Scientist: The target is a DUF721 domain-containing protein from Ignavibacteria, or possibly one domain of it: MAASRRARSNPKQIGNVLEKLFRDLGLNRRLKQYDVLTQWGEIVGETLARVSEAERIDNGILFVRVKSSAWRNELALRKREIIKKICSRTPRGTIKDIRFQ

The starting binder is a nanobody: EVQLVESGGGLVQAGGSLRLSCAASGRTSNILIMGWFRQAPGKERTFVARIIIALGSTYYADSVKGRFTISRDNAKNTVYLQMNSLKPEDTAIYYCAALMVYGDGGIQLYWGQGTQVTVSS

In silico complex, binder last:
């Protein structure tokens, strides 16, 4: 048993290796995308969360359904700010644009 | 497309238990993650628990760890939330969510209609 390999036989070390493999295979990216969709309210705040819902991500575009054209215009004015918040919480390239529908 | 139907909500005394079910139908083979969220009156919808369908691995909000268990039955395309030691602050509408992932990298989030859980003291 080589000393440099003791950490791999340790249950805690084996679990860390599996977690790293999941991240390297892109599972962590999918979980971050899931977080963006499910945490939309935290990102935009209570008022905007009541009138909008993040539904899907496709080709780096986050699609958000909005209750009215007036609220859609309000969100569009804040698009760059919202993208910056998302990018600070997720890997680079997770979202490149938002489409309000 | 995926449709989600929650059931199992109701009124229960503090300290009691409930088991929620979320039955998925449609293109269920593309579902990567299913989870539970809850929304108390006047509050934002918040995370409760999720399970990665292919791996069976789970994750819980701190407020429910040790009391709630998420599980799945792949044959029935159903996930469950076993809620034990319920507290009045667990009172909320509980929503099921499913994340579909396609090979081209597109993802789609689906929500159920919710089921009411009321915990009386």
């Amino acid at each position: 048993m080589a000393a440099s390999r003791r950490a791999r036989s340790n249950p805690k070390q084996i679990g860390n290796v599996l977690e790293k493999l999941f991240r390297d295979l892109g599972l962590n990216r999918r979980l971050k995308q899931y977080d963006v969709l499910t945490q939309w309210g935290e990102i935009v705040g209570e008022t905007l969360a009541r009138v909008s819902e993040a539904e899907r991500i496709d080709n780096g575009i986050l699609f958000v359904r909005v209750k009215s054209s007036a609220w859609r215009n309000e969100l569009a004015l804040r698009k760059r700010e919202i993208i910056k918040k998302i990018c600070s919480r997720t890997p680079r390239g997770t979202i490149k644009d938002i489409r309000f529908q | 497309e995926v449709q989600l139907v929650e059931s199992g909500g109701g009124l229960v005394q503090a300290g009691g238990s409930l088991r929620l079910s979320c039955a998925a139908s449609g293109r269920t083979s593309n579902i990567l993650i299913m989870g539970w969220f809850r929304q108390a009156p006047g509050k934002e919808r918040t995370f409760v628990a999720r399970i990665i369908i292919a791996l069976g691995s789970t994750y819980y909000a701190d407020s429910v760890k040790g009391r709630f268990t998420i599980s799945r039955d792949n044959a029935k395309n159903t996930v469950y939330l076993q809620m034990n030691s319920l507290k009045p602050e667990d009172t909320a509408i509980y929503y099921c969510a499913a994340l579909m992932v396609y090979g081209d990298g597109g993802i789609q989030l689906y929500w159920g209609q919710g089921t009411q859980v009321t915990v009386s003291s």

How does it sit?

Colleague: The structures and the effects on binding are all computed, with nothing measured. Numbering runs sequentially along each chain, without an antibody scheme. The binder's L32 and I33 in CDR1, I52 and L55 in CDR2, L99 and V101 in CDR3, and framework F37 and W111 cover a helical face that includes the target's F22, L27, R30, L31, Y34 and T38. CDR3 also runs along a target strand, where the binder's I107 and L109 form backbone hydrogen bonds with the target's I57 and E55.

Scientist: What does I107S do in CDR3?

Colleague: It is predicted to bind more tightly and becomes the current lead. Isoleucine lies against the target's Q33, L37 and I57. Serine gives up that packing, but hydrogen-bonds to Q33 and keeps the backbone bond to I57. The binder's Y102 and G105 gain backbone bonds to the target's R30 and Q33, respectively. In the framework, E44 gains a bond to the target's E46 backbone, while R45 and W111 lose their links to its E53. A small polar side chain may let the loop settle better against the helix.

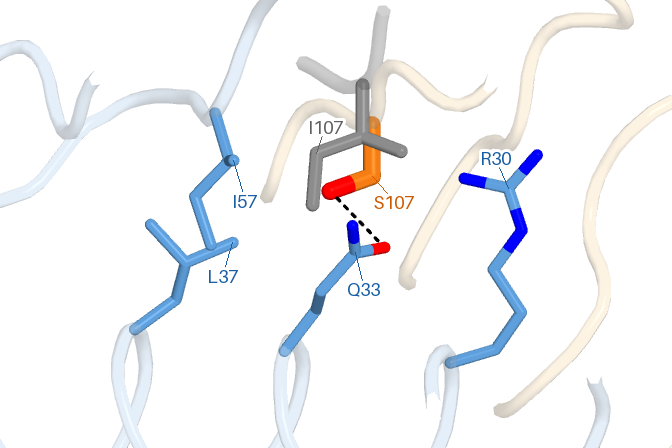
I107S beside the target's R30, Q33, L37 and I57, with the old side chain gray, the new one orange and target residues blue. Each close-up shows one of several predicted models, with close polar atoms joined by dashes; the text goes by what most predictions agree on, which may be fewer bonds.

Scientist: And S107H+Q108E?

Colleague: That is a far poorer predicted binder, so the current lead stays. The variant has no reliable pose from which to read contacts. Histidine may crowd the place where serine bonds to the target's Q33, and glutamate replaces a glutamine resting on the target's R56 with a negative charge near its E55. Either could be responsible.

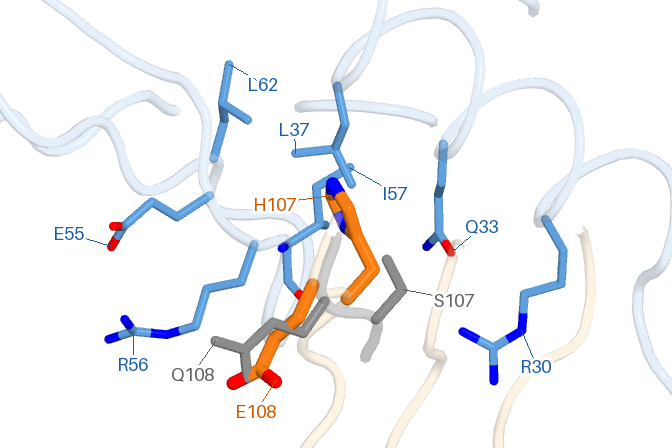
S107H+Q108E laid onto the earlier design's pose, near the target's Q33, L37, E55, R56 and I57.

Scientist: What about Q108R?

Colleague: The predicted effect is positive, and the current lead now carries I107S+Q108R. Like glutamine, arginine lies along the target's R56, but it also forms a salt bridge with E55. That pairing apparently outweighs the cost of bringing two positive side chains together.

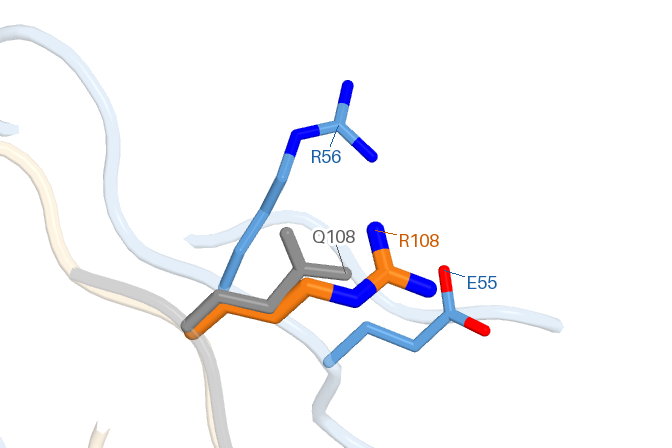
Q108R with the target's E55 and R56.

Scientist: How does S57V+G105D fare?

Colleague: It is computed to be favorable, and both changes join the current lead. The binder's position 57, in CDR2, makes no lasting target contact as serine or valine. In CDR3, D105 keeps glycine's backbone bond to the target's Q33 but loses the one to R30. The binder's Y102 also lets go of R30, while its G103 gains a backbone bond to R30 and its D104 gains them to R29 and R30. The rearranged loop may explain the gain, though neither change is isolated.

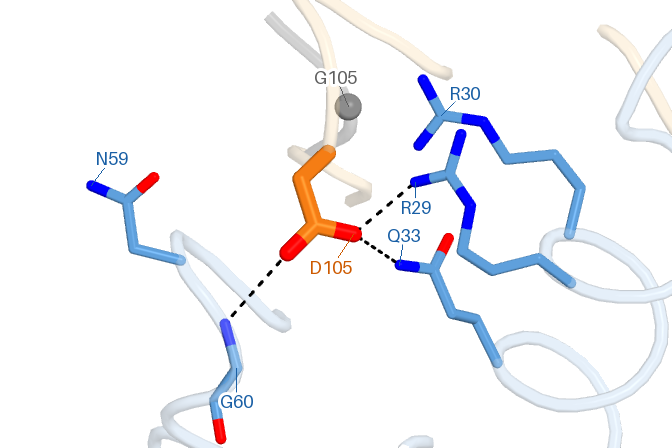
G105D near the target's R29, R30, Q33, N59 and G60.

Scientist: What happens with G103L+S107I?

Colleague: This variant is predicted to bind more weakly and is set aside. Leucine loses glycine's backbone bond to the target's R30 and finds no stable contact of its own. Isoleucine trades serine's bond to Q33 for packing against the target's R30, Q33, L37 and I57. The binder's V101 and D104 lose their contacts too, although its D105 gains a salt bridge and backbone bond to R30. The loss fits the earlier preference for serine over isoleucine, but leucine may contribute.

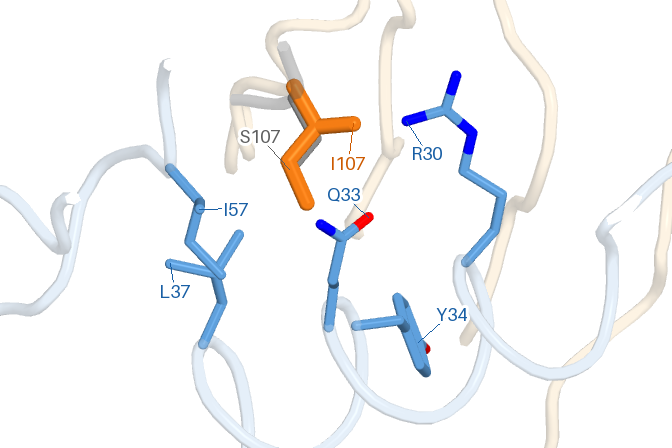
S107I among the target's R30, Q33, Y34, L37 and I57.

Scientist: Does M100A matter?

Colleague: Predicted binding is about the same, and methionine stays. Neither side chain engages the target consistently, so shortening this CDR3 residue seems to remove little from the interface.

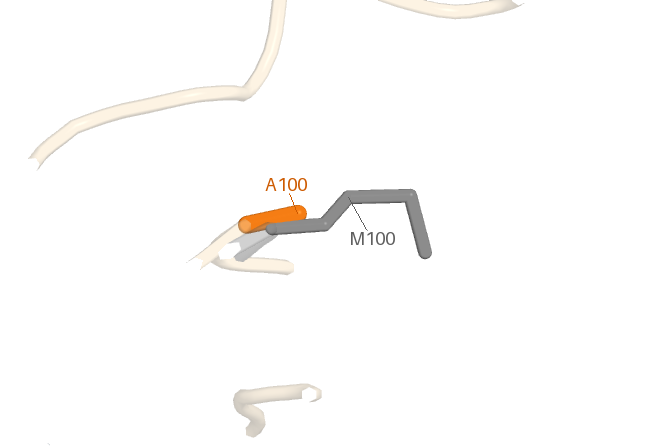
M100A, with no target residue close enough to be drawn.

Scientist: What about D104G+S107V?

Colleague: It is level with the current lead by the score, so it is not kept. Glycine only grazes the target's R30, where aspartate has backbone bonds to R29 and R30. Valine loses serine's bond to Q33 but rests against the target's R30, Q33 and I57, keeping the backbone bond to I57. The binder's V101, G103 and D105 lose contacts, while its Y102 bonds to the target's R56 and its E44 meets the like-charged E42. The contacts don't explain why this evens out, but serine is evidently not the only workable residue at 107.

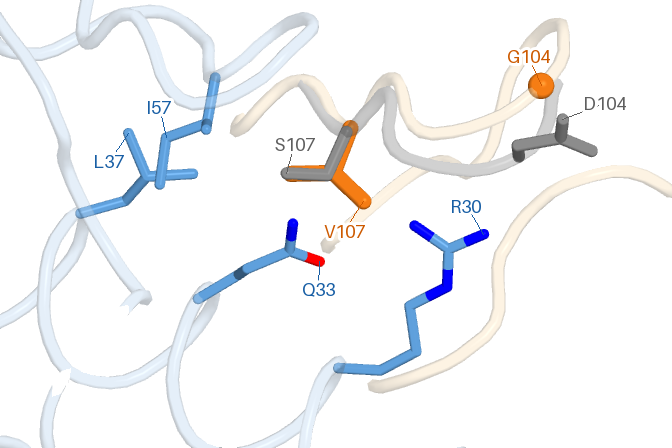
D104G+S107V near the target's R30, Q33, L37 and I57.

Scientist: And A97V+Y102W, both in CDR3?

Colleague: The predicted effect is neutral, and neither is carried forward. Valine presses on the target's Y34, which alanine only skims, but the binder's F37 loses its contact with that ring. Tryptophan makes a backbone bond to the target's R30, whereas tyrosine just brushes R30, R56, I57 and D58. Around Y34, one contact may simply replace another.

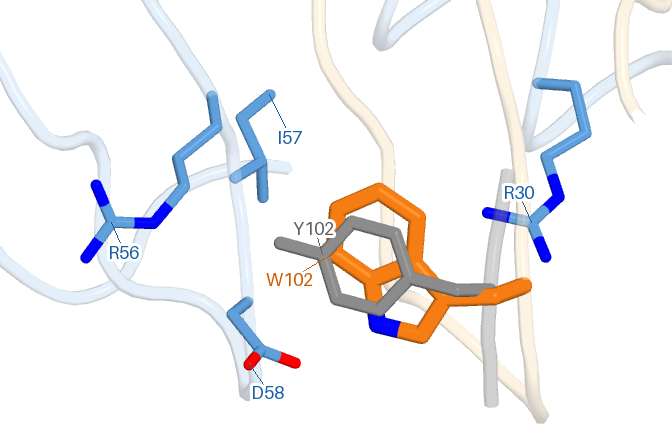
Y102W beside the target's R30, R56, I57 and D58.

Scientist: What does A54S do in CDR2?

Colleague: It is neither a better nor a poorer predicted binder, so alanine remains. Neither residue has a persistent target contact, and the added hydroxyl finds no partner across the interface.

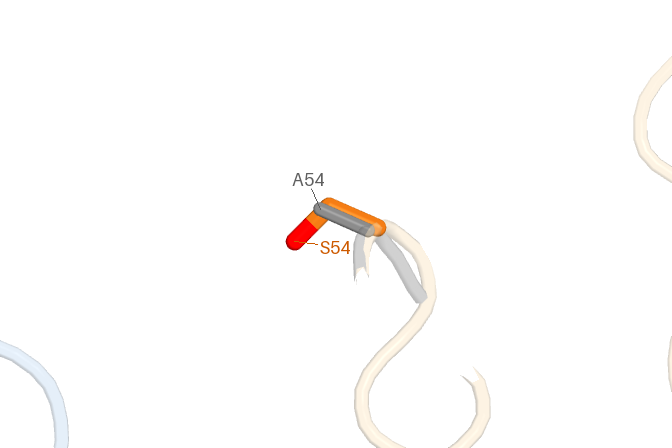
A54S, with no target residue near enough to be shown.

Scientist: How about L32N+S107W?

Colleague: That is far inferior by the score and is dropped. Its placement on the target is uncertain, so I can only reason from the old contacts. The binder's L32 rests on the target's L27 and R30, a patch that polar asparagine probably suits less well. Tryptophan puts a large ring where serine fits beside the target's Q33 and I57. Both could do harm.

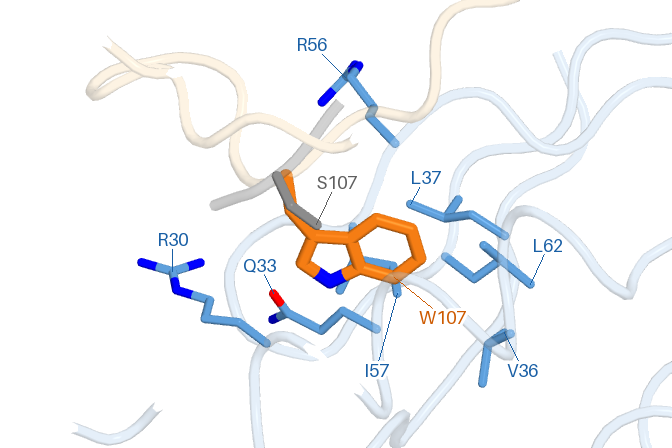
S107W laid onto the earlier design's pose, near the target's R30, Q33, V36, L37 and I57.

Scientist: What comes of G106A?

Colleague: Computed binding hardly moves, and glycine is retained. Alanine preserves the backbone bond to the target's R30 and adds contact with its D58. There seems to be room for a methyl group here, but little reward for one.

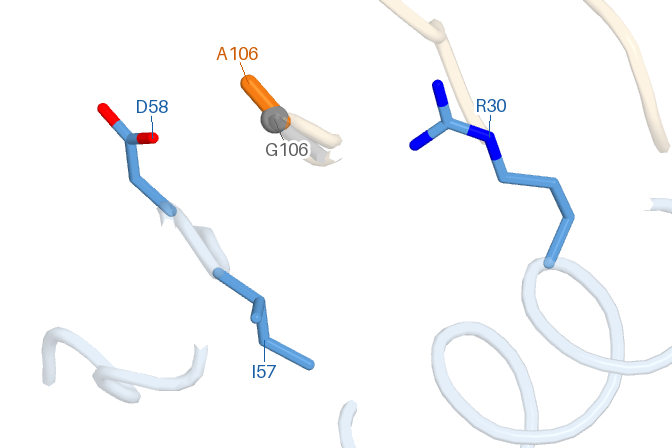
G106A with the target's R30, I57 and D58.

Scientist: And L109I?

Colleague: It is predicted to bind about as tightly, leaving the current lead in place. Isoleucine keeps leucine's packing against the target's Y34, L37 and T38 and its backbone bond to E55. It adds contact with E55, and the binder's Y102 now touches and hydrogen-bonds to the target's D58. Either aliphatic shape appears to fill this site adequately.

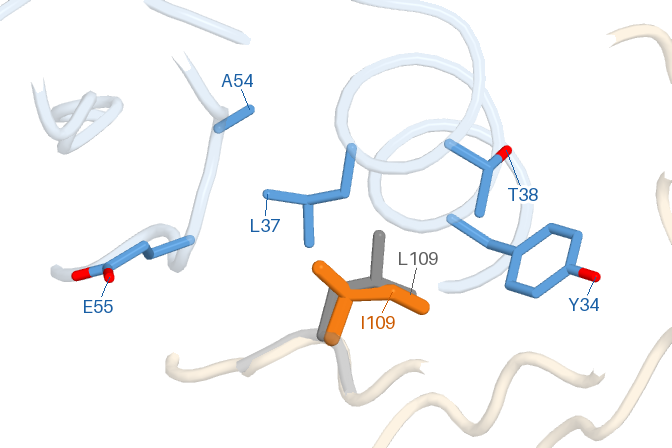
L109I among the target's Y34, L37, T38, A54 and E55.

Scientist: What about V57L in CDR2?

Colleague: The computed effect is negligible, so valine stays. The longer leucine reaches the target's R6 and F22, where valine has no regular contact. These contacts may be too peripheral to add much.

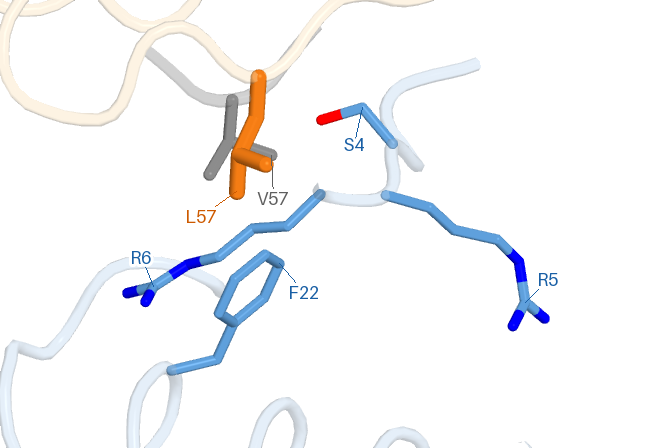
V57L near the target's S4, R5, R6 and F22.

Scientist: How does L109W fare?

Colleague: It is predicted to bind far more weakly and is not kept. No dependable pose emerges, but here a single change is responsible. Leucine nestles against the target's Y34, L37 and T38 while its backbone pairs with E55. Since isoleucine also fits, the likely problem is tryptophan's bulk, which could disrupt both the packing and the backbone pairing.

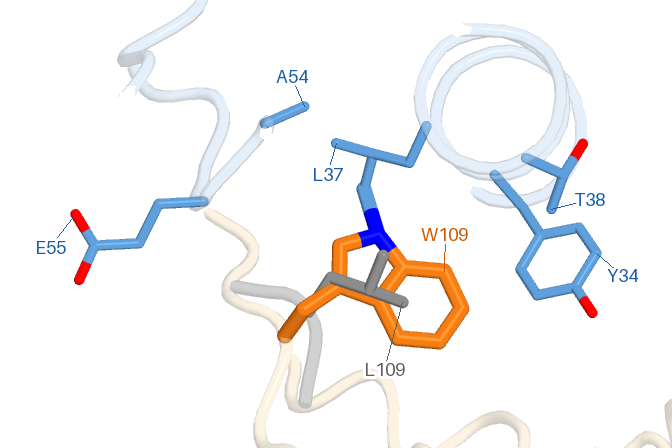
L109W beside the target's Y34, L37, T38, A54 and E55.

Scientist: What does Y102T do?

Colleague: The score treats it as roughly equal, and tyrosine remains. Threonine loses tyrosine's glancing contacts with the target's R30 and R56 to D58. Meanwhile the binder's L99 reaches the target's R30, and its S107 bonds to R30 and leans on Q33. Together with the tryptophan variant, this suggests that the side chain at 102 matters little.

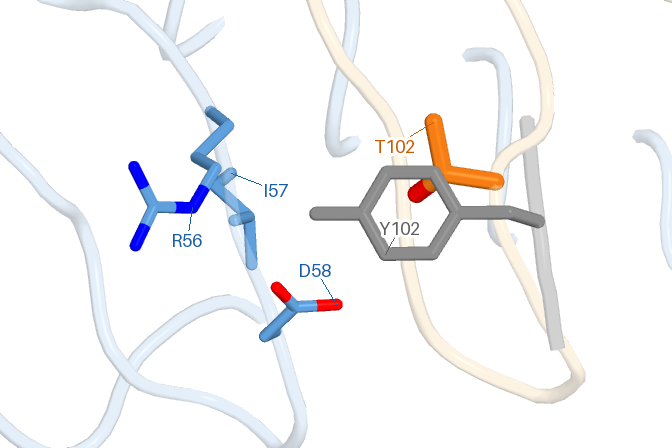
Y102T near the target's R56, I57 and D58.

Scientist: And G103Q+S107H?

Colleague: This is computed to be strongly unfavorable, so the current lead stands. The pose is too uncertain to assign new contacts. Glutamine replaces a flexible glycine whose backbone bonds to the target's R30, and histidine replaces the serine bonded to its Q33. Every variant with a ring at 107 fares much worse, which suggests crowding, though each carries a second change.

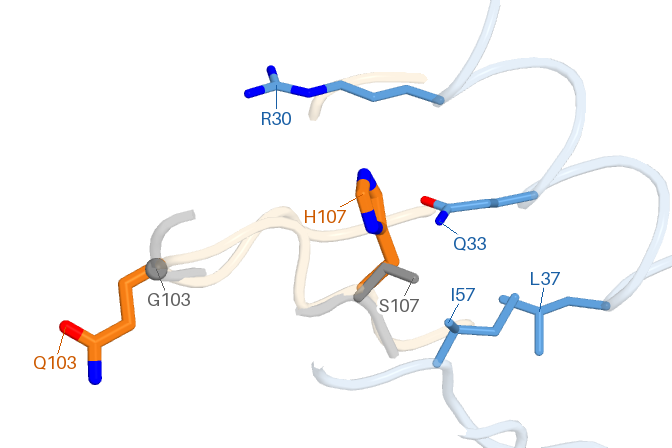
G103Q+S107H near the target's R30, Q33, L37 and I57.

Scientist: Which design comes out best overall?

Colleague: The one carrying S57V+G105D+I107S+Q108R, a far better predicted binder than the start, with a confidently modelled interface: EVQLVESGGGLVQAGGSLRLSCAASGRTSNILIMGWFRQAPGKERTFVARIIIALGVTYYADSVKGRFTISRDNAKNTVYLQMNSLKPEDTAIYYCAALMVYGDDGSRLYWGQGTQVTVSS

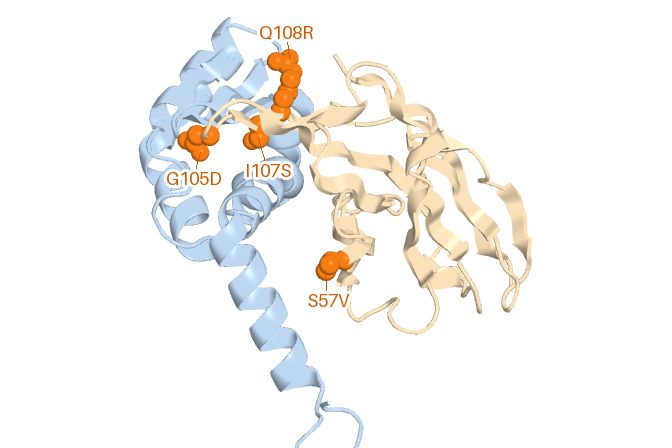
The final complex, with the target pale blue, the binder pale orange and side chains that differ from the start as orange spheres.

Scientist: So what does this target want from a binder?

Colleague: The predictions favor a largely hydrophobic cover for its helical face, joined to a CDR3 that pairs with its strand. The binder's L32, I33, F37, R50, I52, L99 and W111 cover the target's L27, L31, Y34 and T38, though none is tested alone. The backbone of binder residues 103 to 106 holds the target's R29, R30 and Q33. Glycine is the safer choice at 103, and aspartate at 105 is favored together with valine at 57.

Along the strand, they favor a small residue at binder position 107, with serine able to bond to the target's Q33. Arginine suits 108, where it reaches the target's E55, and leucine or isoleucine suits 109. They argue against tryptophan at 109 and, less directly, against rings at 107, glutamate at 108 and asparagine at 32. The changes tried at 54, 100, 102 and 106 make little difference, and extra contact alone, as with V57L, need not improve predicted binding.